# An antibody Fv against a Methanofollis Fic family protein

The target, a Fic family protein from Methanofollis: MDLDQESVKVLRACVAERSMVELLAVAGRTNRTKFREQVIKPLLDAGFIEMTVPEKPRSSKQRYRATARGRAWLDERERR

The starting Fv, numbered sequentially along each chain: VH: QVQLVQSGAEVKKPGASVKVSCKASGYTYTNSIMNWVRQAPGQGLEWMGLIVPAIGIANYAQKLQGRVTMTTDTSTSTAYMELRSLRSDDTAVYYCARDYNFTPMAYWGQGTLVTVSS VL: DIQMTQSPSSLSASVGDRVTITCKASQNVDNYLGWYQQKPGKAPKRLIYSASSLSSGVPSRFSGSGSGTEFTLTISNLQPEDFATYYCQQQEDLEFTFGQGTKLEIK

Predicted complex (target, then binder):
Amino acid sequence: MDLDQESVKVLRACVAERSMVELLAVAGRTNRTKFREQVIKPLLDAGFIEMTVPEKPRSSKQRYRATARGRAWLDERERR
Amino acid sequence: QVQLVQSGAEVKKPGASVKVSCKASGYTYTNSIMNWVRQAPGQGLEWMGLIVPAIGIANYAQKLQGRVTMTTDTSTSTAYMELRSLRSDDTAVYYCARDYNFTPMAYWGQGTLVTVSS
Amino acid sequence: DIQMTQSPSSLSASVGDRVTITCKASQNVDNYLGWYQQKPGKAPKRLIYSASSLSSGVPSRFSGSGSGTEFTLTISNLQPEDFATYYCQQQEDLEFTFGQGTKLEIK
């Protein structure tokens, strides 16, 4: 529930569908594997984002988008 | 058919700057990542950085950090790469390379020769 | 920074031959590996992405394999237009480094 600034930045970018490389750029990260484990997986596990190609988690065509829960969390935080 | 058309060759003196343009030609819409790659005469390919046009955020190769700026103008489908404080070892052909359908570097521009000589 | 090392640096072959080019990564790059062909005076052309996926319009005599740290590009039934320089590139880590290149020459 409590997200650090990096995770909030990534979640906000995922309001549109984003590829892993786009999100690396947004976060200022370089490594796919570390970023997936440290930022993307926690957001997926919390149900804030979802994969567009869930059957191929590591596909180069994989994209991520905010869920209704993720968007609601952003709206609540940014209300102030 | 998508094509990337780059600006023409440039000759510069050390200490100057150069700005290379790369325009997506044709009617195919794309919001894909644009990479910049250079190749010194007789040498291999060197990745310089990329820009995410949808957001306007760029990431640069660390050795170029502080000297390079990559930008985009989405209204004209054009990406720009500016390299400052030019040195003779910046002499190279500069390529733009765009992702397609989220696969990497599918389309390449024709290249722009930048010659830095005193 | 992930270093990409190609072998051999150059090779000579005849039309009709089968050749292999190897690319080794200093760290695991999963399958985030591309292969590019470049002829003198021309821009590179992507042959393969994701280690083994053939780009549209690339002849089926080109194939890629490998994962993790070791990858190969295989060209079967070599044609005159295949004499070029070949580069691998990793996209696991954002400084998307290229190998040093392999020059394929006609014997």

Every structure and binding effect we discuss is computed, and none has been measured.

## CDR-H2 and the light-chain contacts

We begin with VH V52->R / VL Y49->W. The valine packs against target E22, while the framework tyrosine grazes target S60 and K61. The result is a large predicted loss, so the starting design remains our baseline. The variant has no reliable pose to inspect. Crowding is plausible, since both side chains grow.

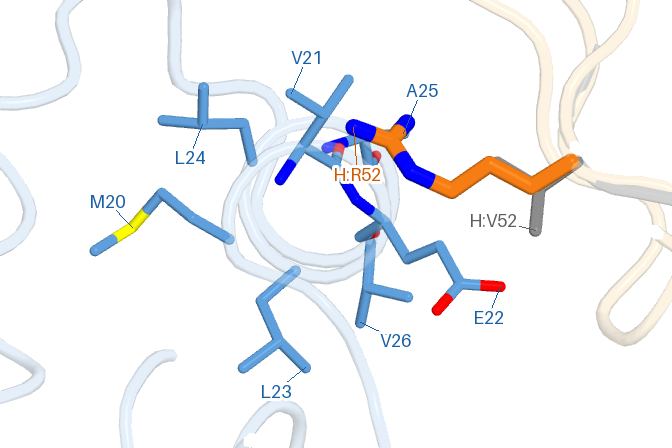
VH V52->R overlaid on the earlier pose near target V21, E22 and A25, with the old side chain gray, the new one orange and the target blue. Each close-up shows one of several predicted models, with close polar atoms joined by dashes; the text follows the consensus of the predictions, so the two can differ.

Round two is VH I55->L / VL N31->E. The isoleucine rests on target R18, and the asparagine just reaches target R58. We get a predicted gain, and both substitutions enter the baseline. The leucine keeps the packing, and the glutamate forms a salt bridge with R58. Charge pairing may help, though we cannot separate the two changes.

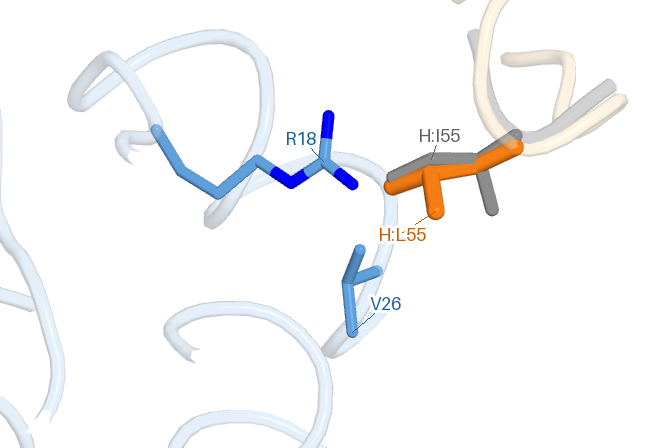
VH I55->L with target R18 and V26.

Next comes VH I57->V / VL E92->F. The isoleucine covers target A25 and V26. The glutamate hydrogen-bonds to target T33 and, backbone to backbone, to target R32. This brings a predicted gain, and we carry both forward.

The valine holds the same patch, while the phenylalanine keeps a backbone bond to R32 and packs against it. Around them, VH L55 reaches target A13 and V26, VH T103 leaves target K61, and VL Y32 trades its bonds to target R36 and R58 for one to R32. An aromatic face suits arginine's long, flat-ended side chain, which may explain part of the gain.

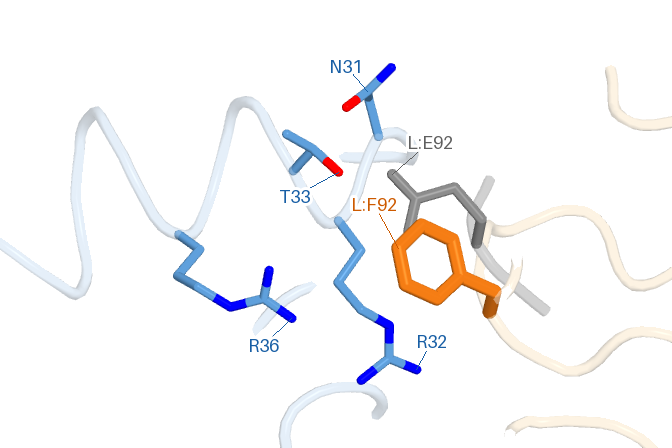
VL E92->F with target N31, R32, T33 and R36.

Now take VH V52->Y / VH F102->H. The valine sits on target E22, the phenylalanine on target S19 and R63. A predicted loss follows, and we keep the baseline. The tyrosine hydrogen-bonds to target R18 and the histidine to E22, but VH I33 comes off target V21. Perhaps the new bonds fail to repay the disturbed hydrophobic packing.

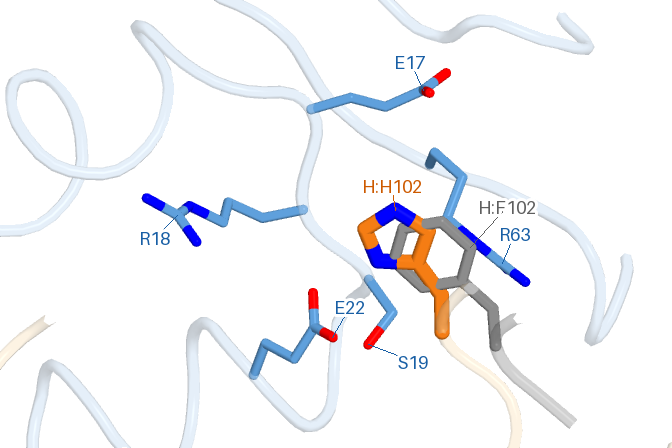
VH F102->H with target S19, E22 and R63.

In round five, VH V57->F / VL F92->E changes the valine on target A25 and V26 and the ring on target R32. The predicted loss is large, and neither stays. The new phenylalanine covers the valine's patch, and the glutamate bonds to target N31 and T33, but round three's rearrangement reverses. Losing the ring on R32, crowding CDR-H2, or both could be responsible.

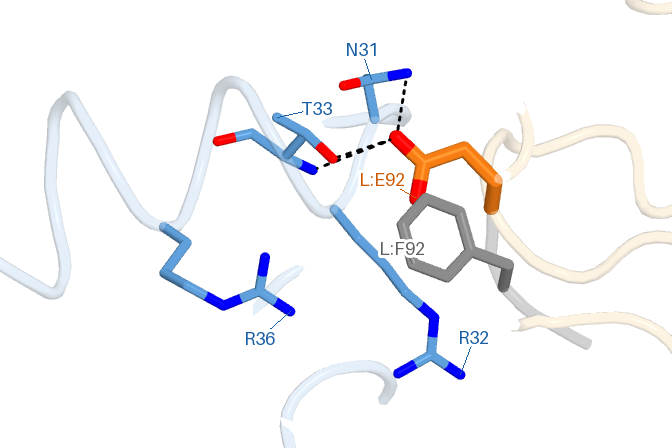
VL F92->E with target N31, R32, T33 and R36.

## The rim and CDR-L1

Round six brings VH Y29->F / VH A54->S. The tyrosine has no lasting target contact, and the alanine skims target R18. The prediction is essentially unchanged, as is our baseline. Position 29 still makes no steady contact, while the serine hydrogen-bonds to R18, possibly just replacing a bond to water.

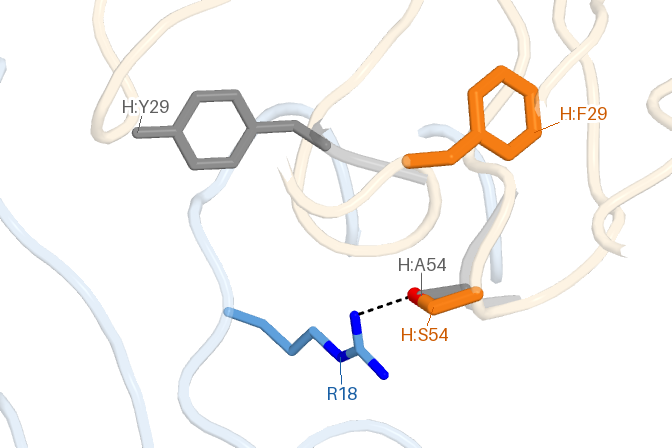
VH A54->S and VH Y29->F with target R18.

Consider VL E31->D / VL Y32->L. In the current baseline, the glutamate only brushes target S60. The tyrosine packs on target R32 and S60 and hydrogen-bonds to R32 and the backbone of target S59. Predicted binding holds level, so we adopt neither. The aspartate stays peripheral, and the leucine keeps the packing without the bonds, suggesting those bonds are dispensable.

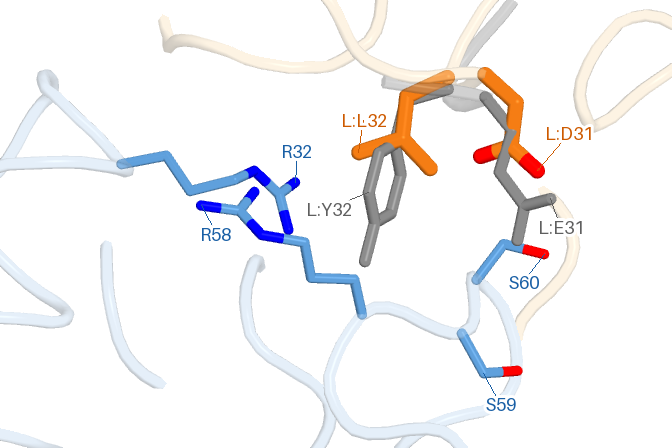
VL Y32->L and VL E31->D with target R32, R58, S59 and S60.

Round eight, VH L50->F / VL Y32->I, changes that same tyrosine and a leucine lying just within reach of target V21 and A25. We see neither predicted gain nor loss, and the baseline stands. The phenylalanine packs on V21 and A25, and the isoleucine on target R32 and S60. Both sites apparently accept other nonpolar shapes.

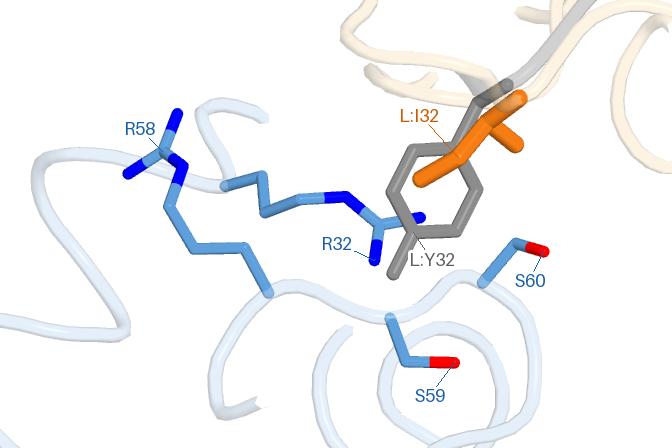
VL Y32->I with target R32, R58, S59 and S60.

## CDR-H3 and the surrounding loops

With VH F102->W / VL S50->M, we replace the ring on target S19 and R63 and a serine hydrogen-bonded to target S60. The computed outcome is a tie, leaving the baseline in place. The tryptophan also reaches target E22 and the methionine packs on S60, while VL Y32 lets go of S60 and its hydrogen bonds. Added and lost contacts may cancel.

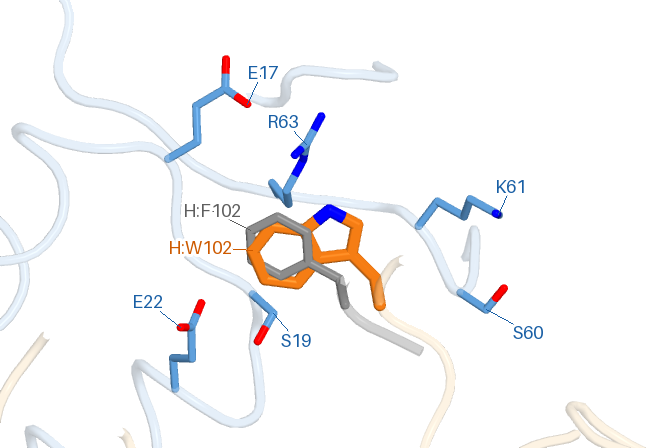
VH F102->W with target S19, E22 and R63.

Round ten is VH L50->E / VL D30->Q. The leucine borders target V21 and A25, and the aspartate forms a salt bridge with target R58. Here the pair produces a large predicted loss, and we discard it. No trustworthy pose emerges. Putting a charge beside a hydrophobic patch could be costly, as could removing the salt bridge.

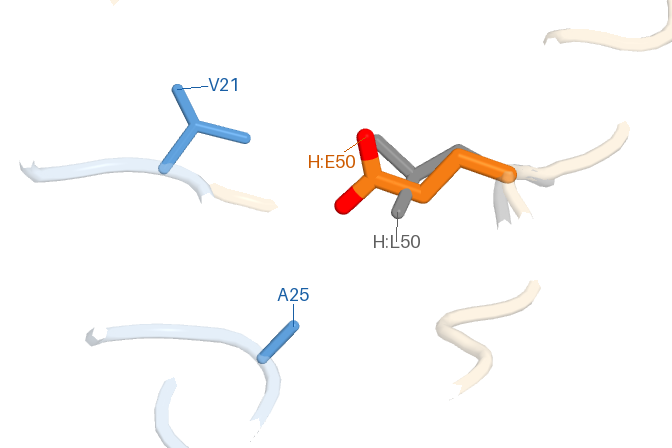
VH L50->E overlaid on the earlier pose near target V21 and A25.

Then VH F102->L / VL F92->E replaces the rings on target S19 and R63 and on target R32, respectively. That gives a predicted loss, so both rings stay. The leucine packs on target K61 and R63, and the glutamate bonds to target T33 without packing on R32. Both variants restoring this glutamate have lost ground, which casts suspicion on it.

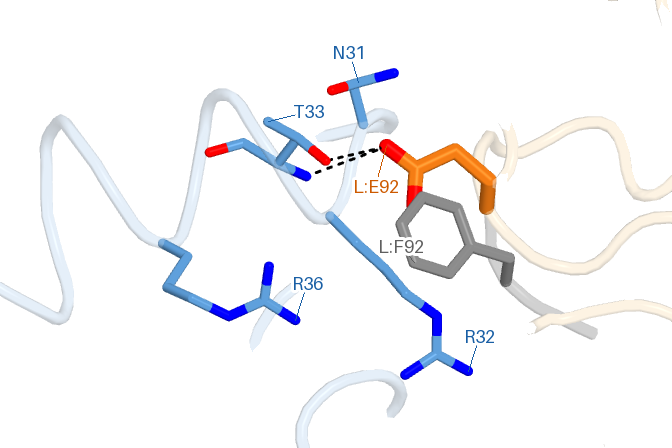
VL F92->E with target N31, R32, T33 and R36.

Round twelve pairs VH F102->Y / VL Y32->I, at the ring on target S19 and R63 and the tyrosine on target R32, S59 and S60. Predicted binding barely moves, and we retain the baseline. The new tyrosine adds a bond to the backbone of target E17, while the isoleucine packs only on R32. Again, an extra hydrogen bond seems to buy little.

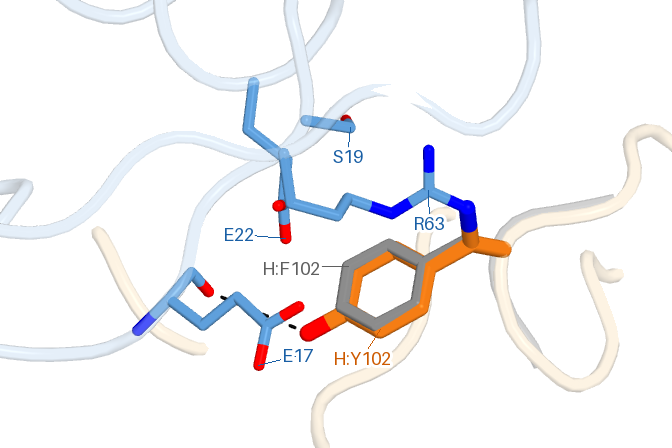
VH F102->Y with target E17, S19 and R63.

## CDR-L1 and CDR-L3

We turn to VL E31->L / VL Y32->Q, changing the glutamate near target S60 and the tyrosine on target R32, S59 and S60. The variant is predicted to be on par with the baseline, which stays. The leucine finds no stable contact, and the glutamine packs on R32 and S60. Position 31 apparently needs no charge now, and position 32 tolerates a polar side chain.

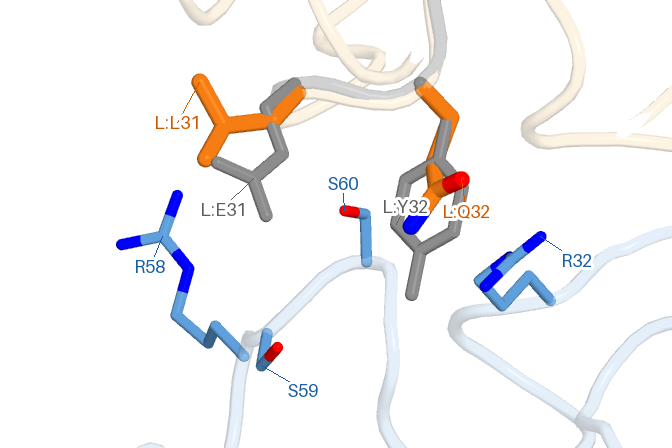
VL Y32->Q and VL E31->L with target R32, R58, S59 and S60.

In VH F102->L / VL D93->N, the phenylalanine starts on target S19 and R63, and the aspartate bonds to the backbone of target R32. No real change is predicted, and neither is kept. The asparagine preserves that bond and packs on target N31, while the leucine again meets target K61 and R63. Its tolerance here points toward VL F92->E as round eleven's problem.

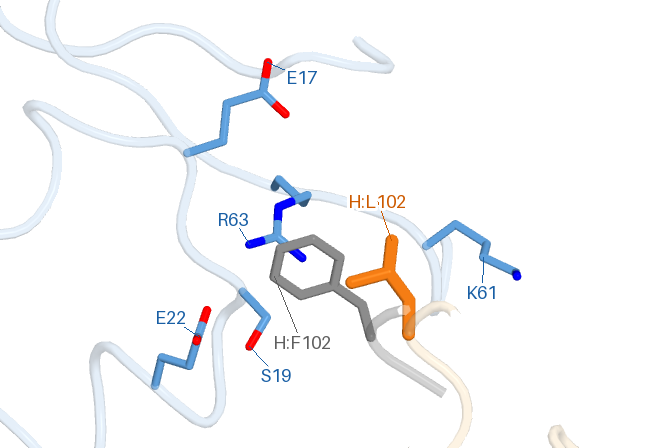
VH F102->L with target S19, K61 and R63.

Round fifteen is VH L55->H / VL L94->I. The VH leucine packs on target A13, R18 and V26. The VL leucine packs on target L24 and T30, with a backbone bond to T30. This comes out as a predicted loss, and the baseline holds. The histidine hydrogen-bonds to R18, but the isoleucine loses L24, and VH V57 leaves target A25 and V26. Poorer hydrophobic coverage is a likely cause, though either substitution could drive it.

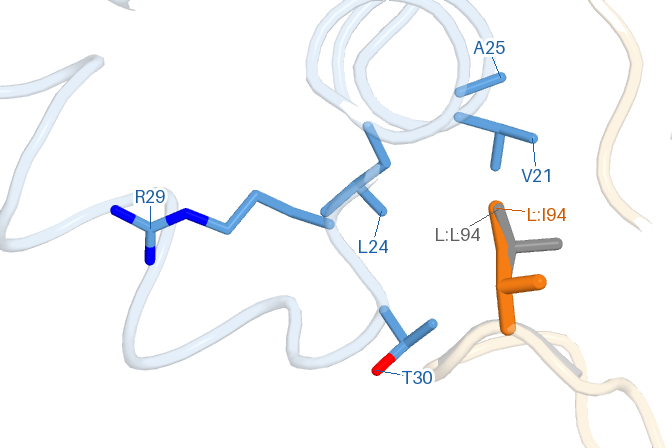
VL L94->I with target L24, A25 and T30.

## What this target wants

The best design comes from round three. It carries VH I55->L / VH I57->V / VL N31->E / VL E92->F, with a large predicted gain over the start and a confidently modelled interface.

Its sequence: VH: QVQLVQSGAEVKKPGASVKVSCKASGYTYTNSIMNWVRQAPGQGLEWMGLIVPALGVANYAQKLQGRVTMTTDTSTSTAYMELRSLRSDDTAVYYCARDYNFTPMAYWGQGTLVTVSS VL: DIQMTQSPSSLSASVGDRVTITCKASQNVDEYLGWYQQKPGKAPKRLIYSASSLSSGVPSRFSGSGSGTEFTLTISNLQPEDFATYYCQQQFDLEFTFGQGTKLEIK

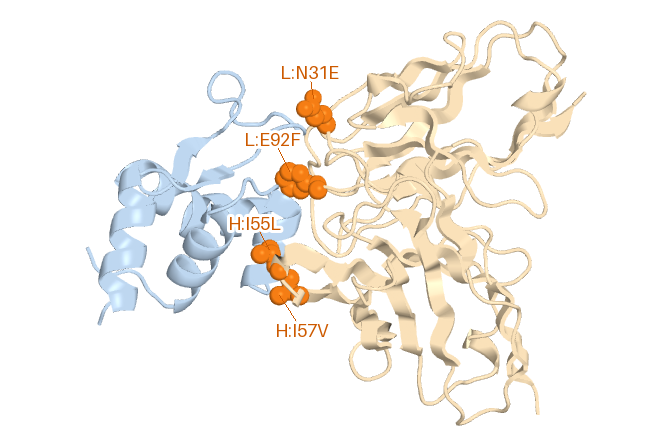
The whole final complex, with the target pale blue, the binder pale orange and side chains that differ from the start as orange spheres.

The predictions favor nonpolar coverage of the target helix from V21 to V26, supplied by VH I33, V52, L55 and V57 and by VL L94 and F96. At target R32, they favor an aromatic ring at VL 92 over glutamate. CDR-L3's backbone bonds to target T30 and R32 look worth preserving, as does the salt bridge from VL D30 to target R58, although none is tested alone.

There is more freedom at VL 31 and 32, and VH 102 accepts phenylalanine, tyrosine, tryptophan or leucine against target R63. With the caution that every substitution comes paired, the predictions discourage bulky residues at VH 52 and 57, a charge at VH 50, and giving up packing for extra hydrogen bonds.